Substitutions in an antibody Fv against a ribosomal subunit interface protein

The target is a ribosomal subunit interface protein from Formosa, or possibly one domain of it. The site lies mainly on its β-strands, where a hydrophobic patch of L40, L55 and V66 adjoins the polar and charged residues K42, E44, D51, E68 and H70. Loop residues N9 and T46 also belong to it.

Target sequence: MELQFEYVNIPKNNYFEYLAEEHLNPLAKKFPIVIEAKVLFKVENTSVNIDNVCLINLKTKESSIVVEAHETSIEQAIHKTSKSLENELQNTYKNN

Starting Fv: VH: QVQLVQSGAEVKKPGASVKVSCKASGYTFTNYRMHWVRQAPGQGLEWMGYILPSQGITKYNEKFRGKATMTSDTSASTAYMELSSLRSDDTAVYYCARSELFFFSLDYWGQGTTVTVSS VL: DIVMTQSPSTLSASVGDRVTITCKASQDISDYLAWYQQKPGKAPKLLISDATSLQSGVPSRFSGSGSGTEFTLTISSLQPDDFATYFCQQSPISPYTFGQGTKLEIK

Backbone model:
């Protein structure tokens, strides 16, 4: 599956891309309707908190599935968005 | 042909609530973020937060957390913002505005909804 | 919060003038800056995203430059339609703050 990565307010990080690939490539094998994904990583450090954001726009042959998570780390945000995508794909394209 | 049409002006007393609507057309509602921005009379612009209608995920300017509640109805392609416990300094024009998922600039705006709070 | 400071607050100019408006961020925001035009009684209109990218349908006399903490909006030859208030906005860190605005008036 083709993956594109965008970074806002955080340097490019090969480990985050590796994690996203490890979560998303199995989804493309399990659900052949999946074509590609565009992934955003954004970190917002405010005086009161840190917000770690992952958004995934997963393109299928029929439509797009968009998920976003706000977590205490980018790794957790990747995990949560990947889980949300799997649930959405199962609910839309397979019986659970 | 992208259009954001907001609900009409409101006059409220302190302590009341108001719910402003923003109906979107001309694009896929769930593929964009919807933001809310306020402008007090004669003042600049103030970002209030956004909602991602595909999931209902929100991000608030902490100044408005607890004051504003942003929701959406994807079947009606409509975003909502409710302001609670209104005070006179909540008097403003409230705009909805959309952004692309990977960019946070506000490319299309609603016409604005004037909320007036007076005792 | 990131403070966005515009200068000047008011600018008087004539049709045909070249004008520049500046926006200064209180910390490095890379190129995550947008410019908006607002006329009285109307919603703002996006002119420029990512500091330099002209929005579709915006006249080529508008241009943006800068990165980091200092940004400019330039109108190369002012037209009657350009008298308005201009706002910058940063977007890497919420709240996504606007500058206080620059009112461009006819001289």

Numbering runs sequentially along each chain, without an antibody numbering scheme. All structures are computed, so every effect on binding is a prediction rather than a measurement. Each design is made from and compared with the parent, the best design up to that point.

Heavy-chain R33E+Y50F changes partners of target E68: R33 in CDR-H1 forms a salt bridge with it, and Y50 in CDR-H2 a hydrogen bond. Predicted binding is greatly reduced, and the starting Fv remains the parent. No reliable pose emerges. Repulsion between the glutamates is a likely cause, although the missing hydroxyl may contribute.

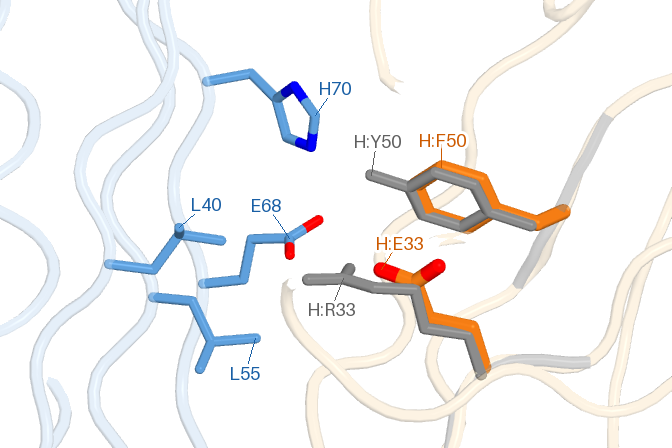
Heavy-chain R33E+Y50F is overlaid on the parent's pose near target E68 and H70, with old side chains gray, new ones orange and target residues blue. Throughout, dashed lines are the polar contacts of just the one model drawn; the description keeps to bonds found in a majority of the models.

Heavy-chain I57L + light-chain P92L replaces a CDR-H2 isoleucine that grazes target E68 and H70 and a CDR-L3 proline resting on target N9. The modelled interface improves greatly, and this design becomes the parent. L57 now packs against E68 and H70, while L92 keeps N9 and adds a backbone hydrogen bond to target K42. Light-chain I93 gains target E44 and T46, whereas heavy-chain F104 leaves target L40 and K42. Better side-chain fit and a less constrained loop may both help, but their shares cannot be separated.

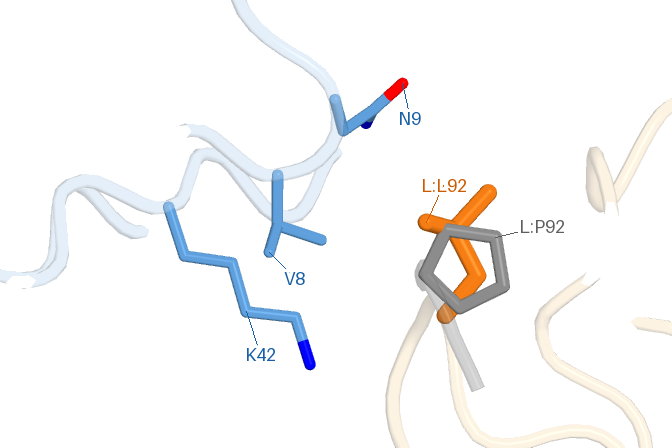
Light-chain P92L is shown with target V8, N9 and K42.

In light-chain S91E+I93L, the original serine bonds through its backbone to target K42, and the isoleucine lies against target E44 and T46. The pair is predicted to be severely damaging. E91 hardly reaches K42, and L93 retains only E44, suggesting that loop fit matters more here than a potential charge pair.

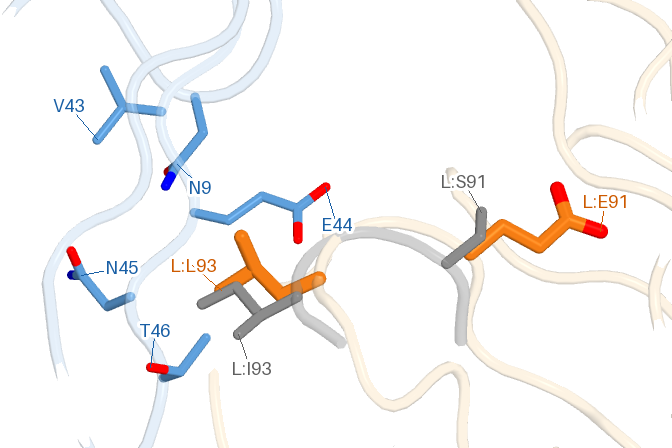
Light-chain S91E+I93L is shown with target N9, E44 and T46.

Heavy-chain L52Y+Q55R alters CDR-H2, where L52 contacts target V66 and E68, and Q55 touches target V67 and hydrogen-bonds to the E68 backbone. It is predicted to destabilize the complex strongly. The Fv cannot be placed with confidence, perhaps because the larger side chains crowd this strand.

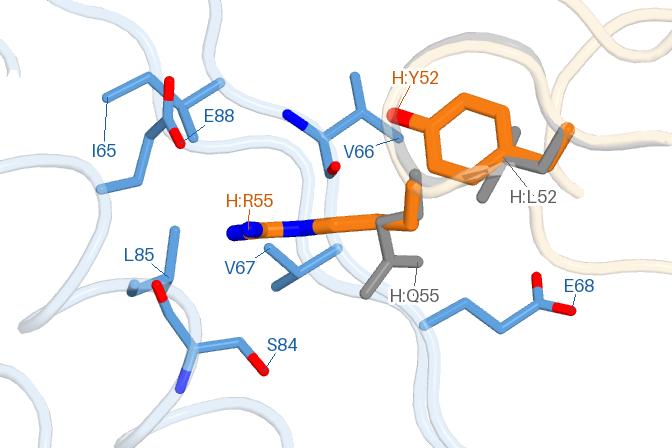
Heavy-chain L52Y+Q55R is overlaid on the parent's pose near target V66, V67 and E68.

Heavy-chain L57Y + light-chain Y32R exchanges the leucine on target E68 and H70 and the CDR-L1 tyrosine on target V8. The modelled interface deteriorates sharply. Y57 keeps its neighbors and adds a hydrogen bond to H70, but R32 only brushes target Y7 and V8, and light-chain Y96 stops packing against target E44. Lost aromatic packing is a plausible cause.

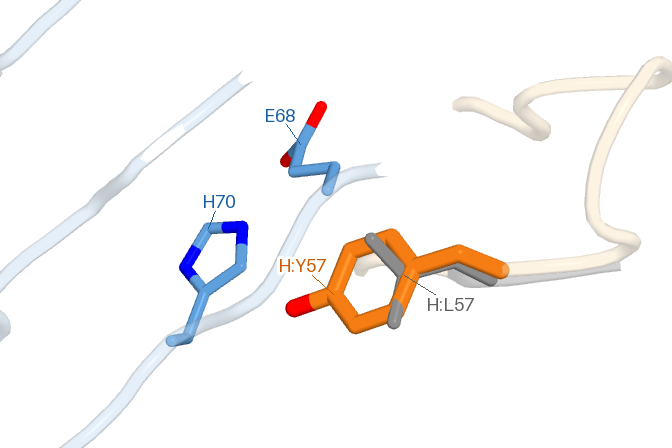
Heavy-chain L57Y is shown with target E68 and H70.

Heavy-chain T30F + light-chain L92S involves a CDR-H1 threonine at the fringe of target V66 and the leucine contacting target N9 and K42. Predicted binding is essentially unchanged, and the parent is kept. F30 remains peripheral, while S92 hydrogen-bonds to N9 through backbone and side chain. Heavy-chain F104 regains target L40 and K42, but heavy-chain K59 loses target E44 and H70, so gains and losses may cancel.

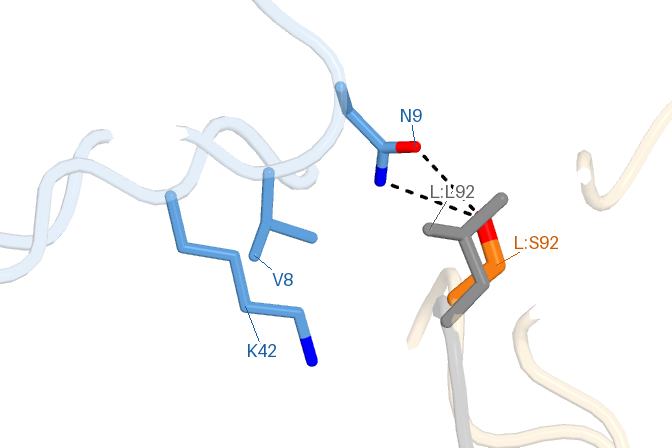
Light-chain L92S is shown with target V8, N9 and K42.

Light-chain Y32E+L92D puts acids in place of the residues packed against target V8 and N9. It is predicted to diminish binding. E32 scarcely meets V8, and D92 hydrogen-bonds to N9 but loses the backbone bond to target K42. Like arginine, glutamate seems a poor replacement for a ring lying on valine.

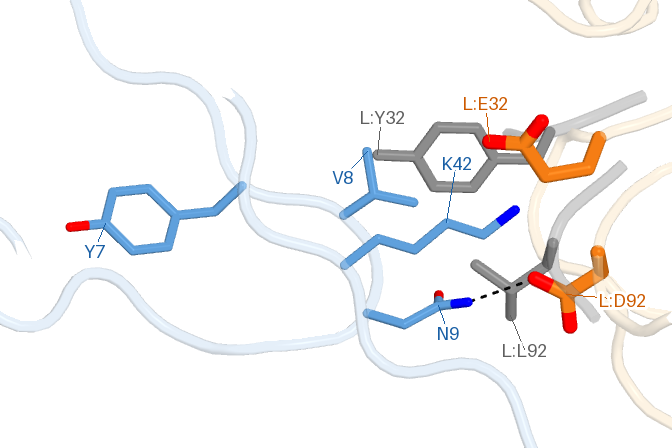
Light-chain Y32E+L92D is shown with target Y7, V8, N9 and K42.

Heavy-chain R33N + light-chain L92E replaces the arginine paired with target E68 and the leucine on target N9. Predicted binding is much reduced. There is no dependable pose to inspect, but neutral asparagine cannot form the salt bridge, which may explain the result.

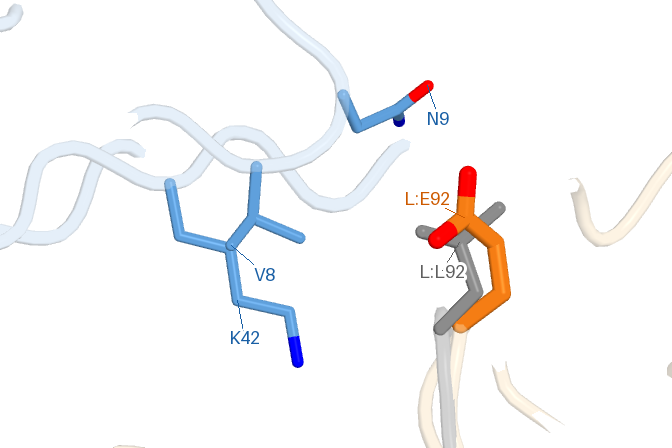
Light-chain L92E is overlaid on the parent's pose near target V8, N9 and K42.

Light-chain L92D+Y96R changes that same leucine and a CDR-L3 tyrosine that hydrogen-bonds to and rests against target E44. The pair is predicted to be tolerated, with no clear gain, so the parent stays. D92 bonds to target N9 and K42, and R96 forms a salt bridge with E44. That attraction may be offset by the nearby positive charge of K42 and the loss of the bridge from heavy-chain K59 to E44.

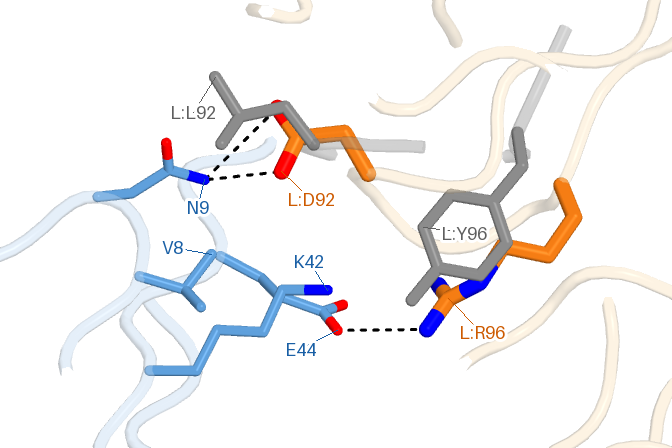
Light-chain L92D+Y96R is shown with target N9, K42 and E44.

Heavy-chain S54L+Q55F substitutes the residues that hydrogen-bond to the target backbone at V66 and E68. The change is predicted to be highly damaging. The model finds no convincing arrangement, possibly because bulky nonpolar side chains cannot satisfy the strand's exposed backbone groups.

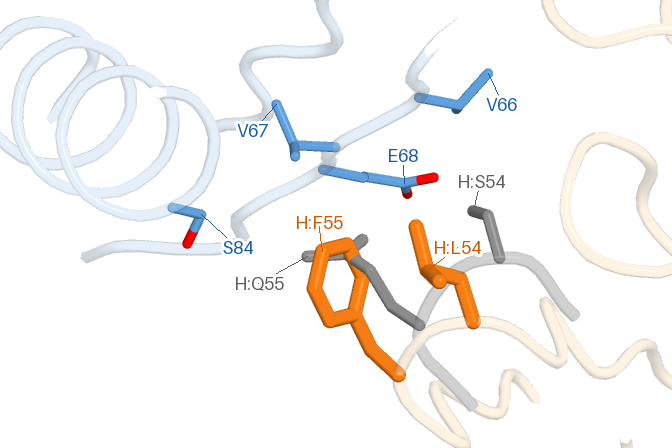
Heavy-chain S54L+Q55F is shown with target V66, V67, E68 and S84.

Heavy-chain S54N+Q55N places amides at the same backbone-binding positions, which also touch target V66 and V67. The modelled interface deteriorates. Both backbone bonds survive and N54 adds a hydrogen bond to target E88, but N55 no longer packs against V67. Glutamine's extra length may therefore matter alongside its polarity.

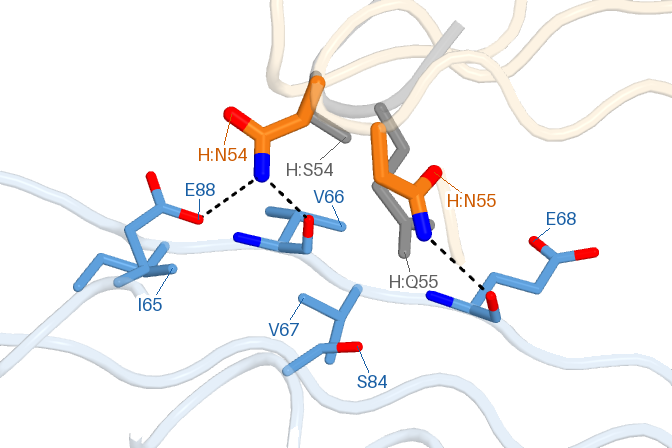
Heavy-chain S54N+Q55N is shown with target V66, V67, E68 and E88.

Heavy-chain R33W+K59R alters the arginine bridging to target E68 and the CDR-H2 lysine that bridges to target E44 and D51 and lies on H70. It is predicted to diminish binding greatly, and the pose is uncertain. Losing the charge at position 33 again offers an explanation, although the bulkier R59 may also fit poorly.

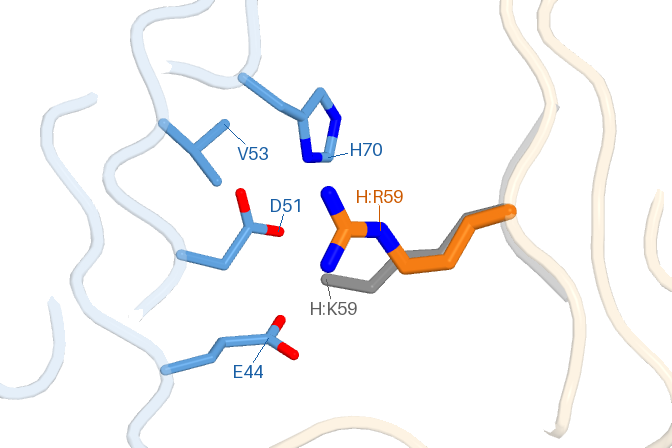
Heavy-chain K59R is overlaid on the parent's pose near target E44, D51 and H70.

Heavy-chain L57Q+K59S replaces that lysine together with the leucine on target E68 and H70. These substitutions are predicted to destabilize the complex severely. No trustworthy pose results, plausibly because serine cannot form the salt bridges and glutamine offers less nonpolar surface.

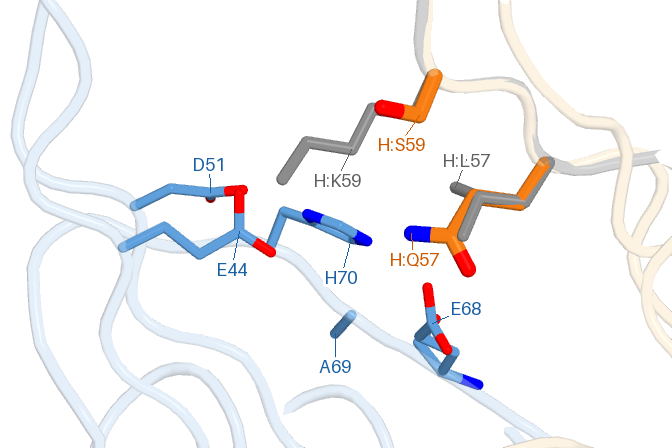
Heavy-chain L57Q+K59S is overlaid on the parent's pose near target E44, D51, E68 and H70.

Heavy-chain L52I + light-chain L92H changes one leucine touching target V66 and E68 and another touching target N9 and K42. Predicted binding is sharply reduced. Without a settled pose, contacts cannot explain the loss or assign it to either substitution.

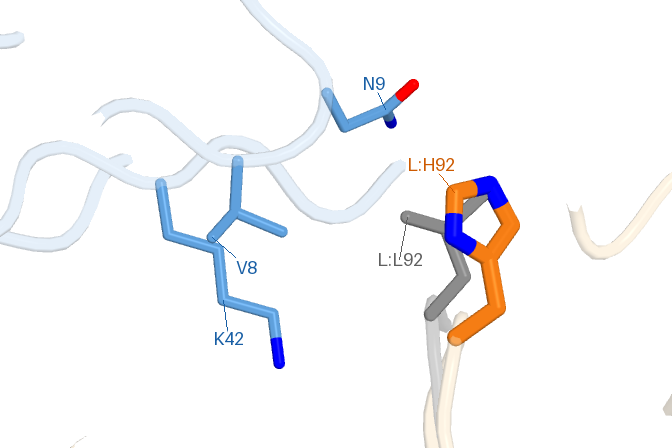
Light-chain L92H is shown with target V8, N9 and K42.

Heavy-chain S54L + light-chain L92K exchanges the serine bonded to the target V66 backbone and the leucine on target N9. The modelled interface deteriorates greatly, leaving the Fv's placement unresolved. Both designs carrying S54L behave this way, suggesting that leucine suits that position poorly, though K92 may share responsibility.

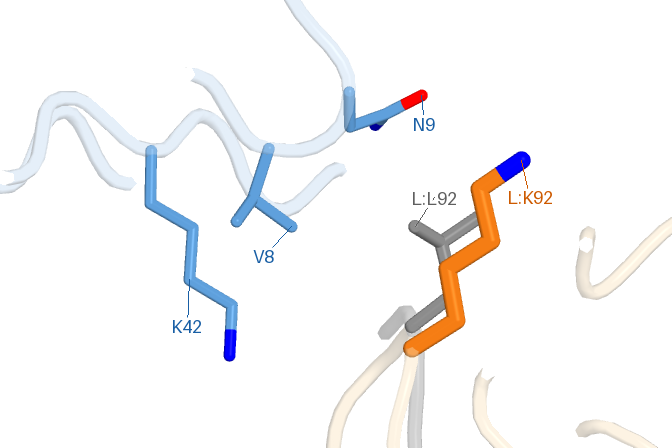
Light-chain L92K is shown with target V8, N9 and K42.

Light-chain S91T+Y96A alters residues hydrogen-bonded to target K42 and E44, respectively. It is predicted to be damaging. Neither replacement keeps a consistent target contact, and some packing by heavy-chain K59 and F102 disappears, suggesting that changes in CDR-L3 affect how the whole Fv sits.

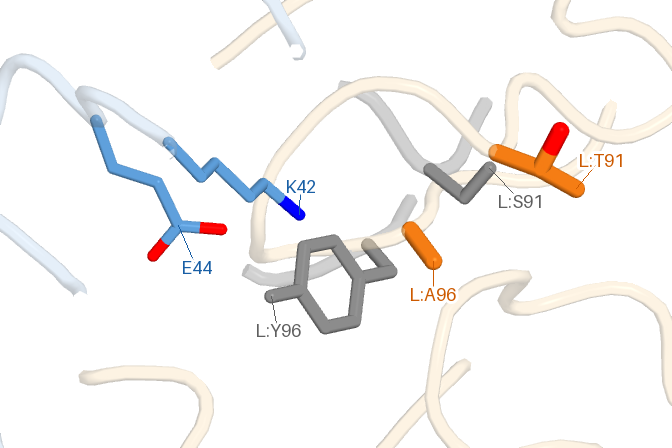
Light-chain S91T+Y96A is shown with target K42 and E44.

Heavy-chain F103K + light-chain D31K introduces lysines at CDR-H3 and CDR-L1 positions with no persistent target contact. The pair is predicted to boost binding, and this design becomes the parent. Neither lysine engages the target steadily. Heavy-chain N31 and Y50 gain packing against target V66 and E68, respectively, while light-chain I93 loses target E44. The benefit seems indirect, perhaps from shifted loops or from added positive charge facing a mildly acidic target.

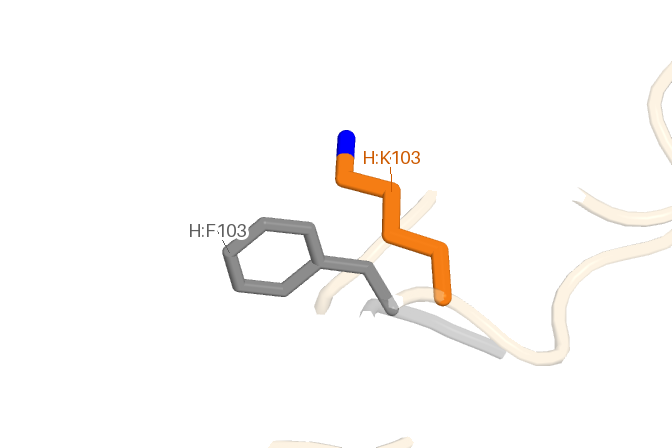
Heavy-chain F103K is shown, with no target residue near enough to draw.

Heavy-chain F102W + light-chain Y96T changes the CDR-H3 ring lying across target K38, V39, L40, L55 and N57, and the tyrosine on target E44. Predicted binding is reduced, and the parent is retained. W102 extends to target E6 and I56, hydrogen-bonding to E6, but T96 makes no lasting contact and heavy-chain K59 loses target E44 and H70. The losses around E44 probably outweigh any benefit from the larger ring.

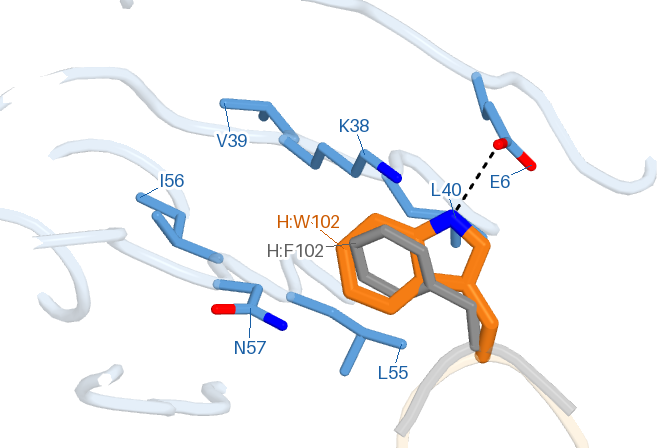
Heavy-chain F102W is shown with target E6, K38, L40, L55 and N57.

The best design overall carries heavy-chain I57L+F103K and light-chain D31K+P92L. Its predicted binding is greatly improved over the starting Fv, and its interface is modelled with confidence.

Final Fv: VH: QVQLVQSGAEVKKPGASVKVSCKASGYTFTNYRMHWVRQAPGQGLEWMGYILPSQGLTKYNEKFRGKATMTSDTSASTAYMELSSLRSDDTAVYYCARSELFKFSLDYWGQGTTVTVSS VL: DIVMTQSPSTLSASVGDRVTITCKASQDISKYLAWYQQKPGKAPKLLISDATSLQSGVPSRFSGSGSGTEFTLTISSLQPDDFATYFCQQSLISPYTFGQGTKLEIK

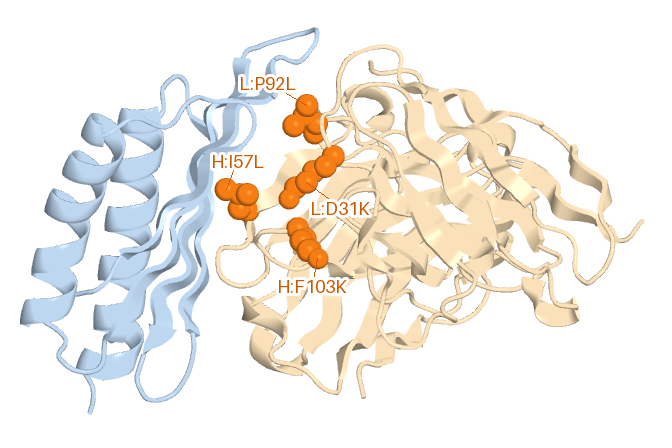
The final complex shows the target in pale blue, the Fv in pale orange and side chains that differ from the start as orange spheres.

Because every design changes a pair of residues, preferences at single positions are inferences. On the heavy chain, the predictions favor positive charges facing the target's acids: R33 at E68, supported by Y50, and K59 at E44 and D51. They also favor small, polar S54 and longer, polar Q55 along the target backbone from V66 to E68, with L57 against E68 and H70. Heavy-chain L101 and F102 cover the hydrophobic patch, although neither is tested alone.

On the light chain, the predictions favor aromatic Y32 on target V8, small S91 beside K42, and a residue at 96 able to reach E44, either tyrosine or possibly arginine. Leucine at 92 suits target N9, with serine or aspartate tolerated in some combinations. Lysines at heavy-chain 103 and light-chain 31 are together predicted to be advantageous outside the direct interface. The predictions argue against removing the charge at heavy-chain 33 or 59, adding bulk at heavy-chain 52, 54 or 55, charging light-chain 32, and shortening light-chain 96.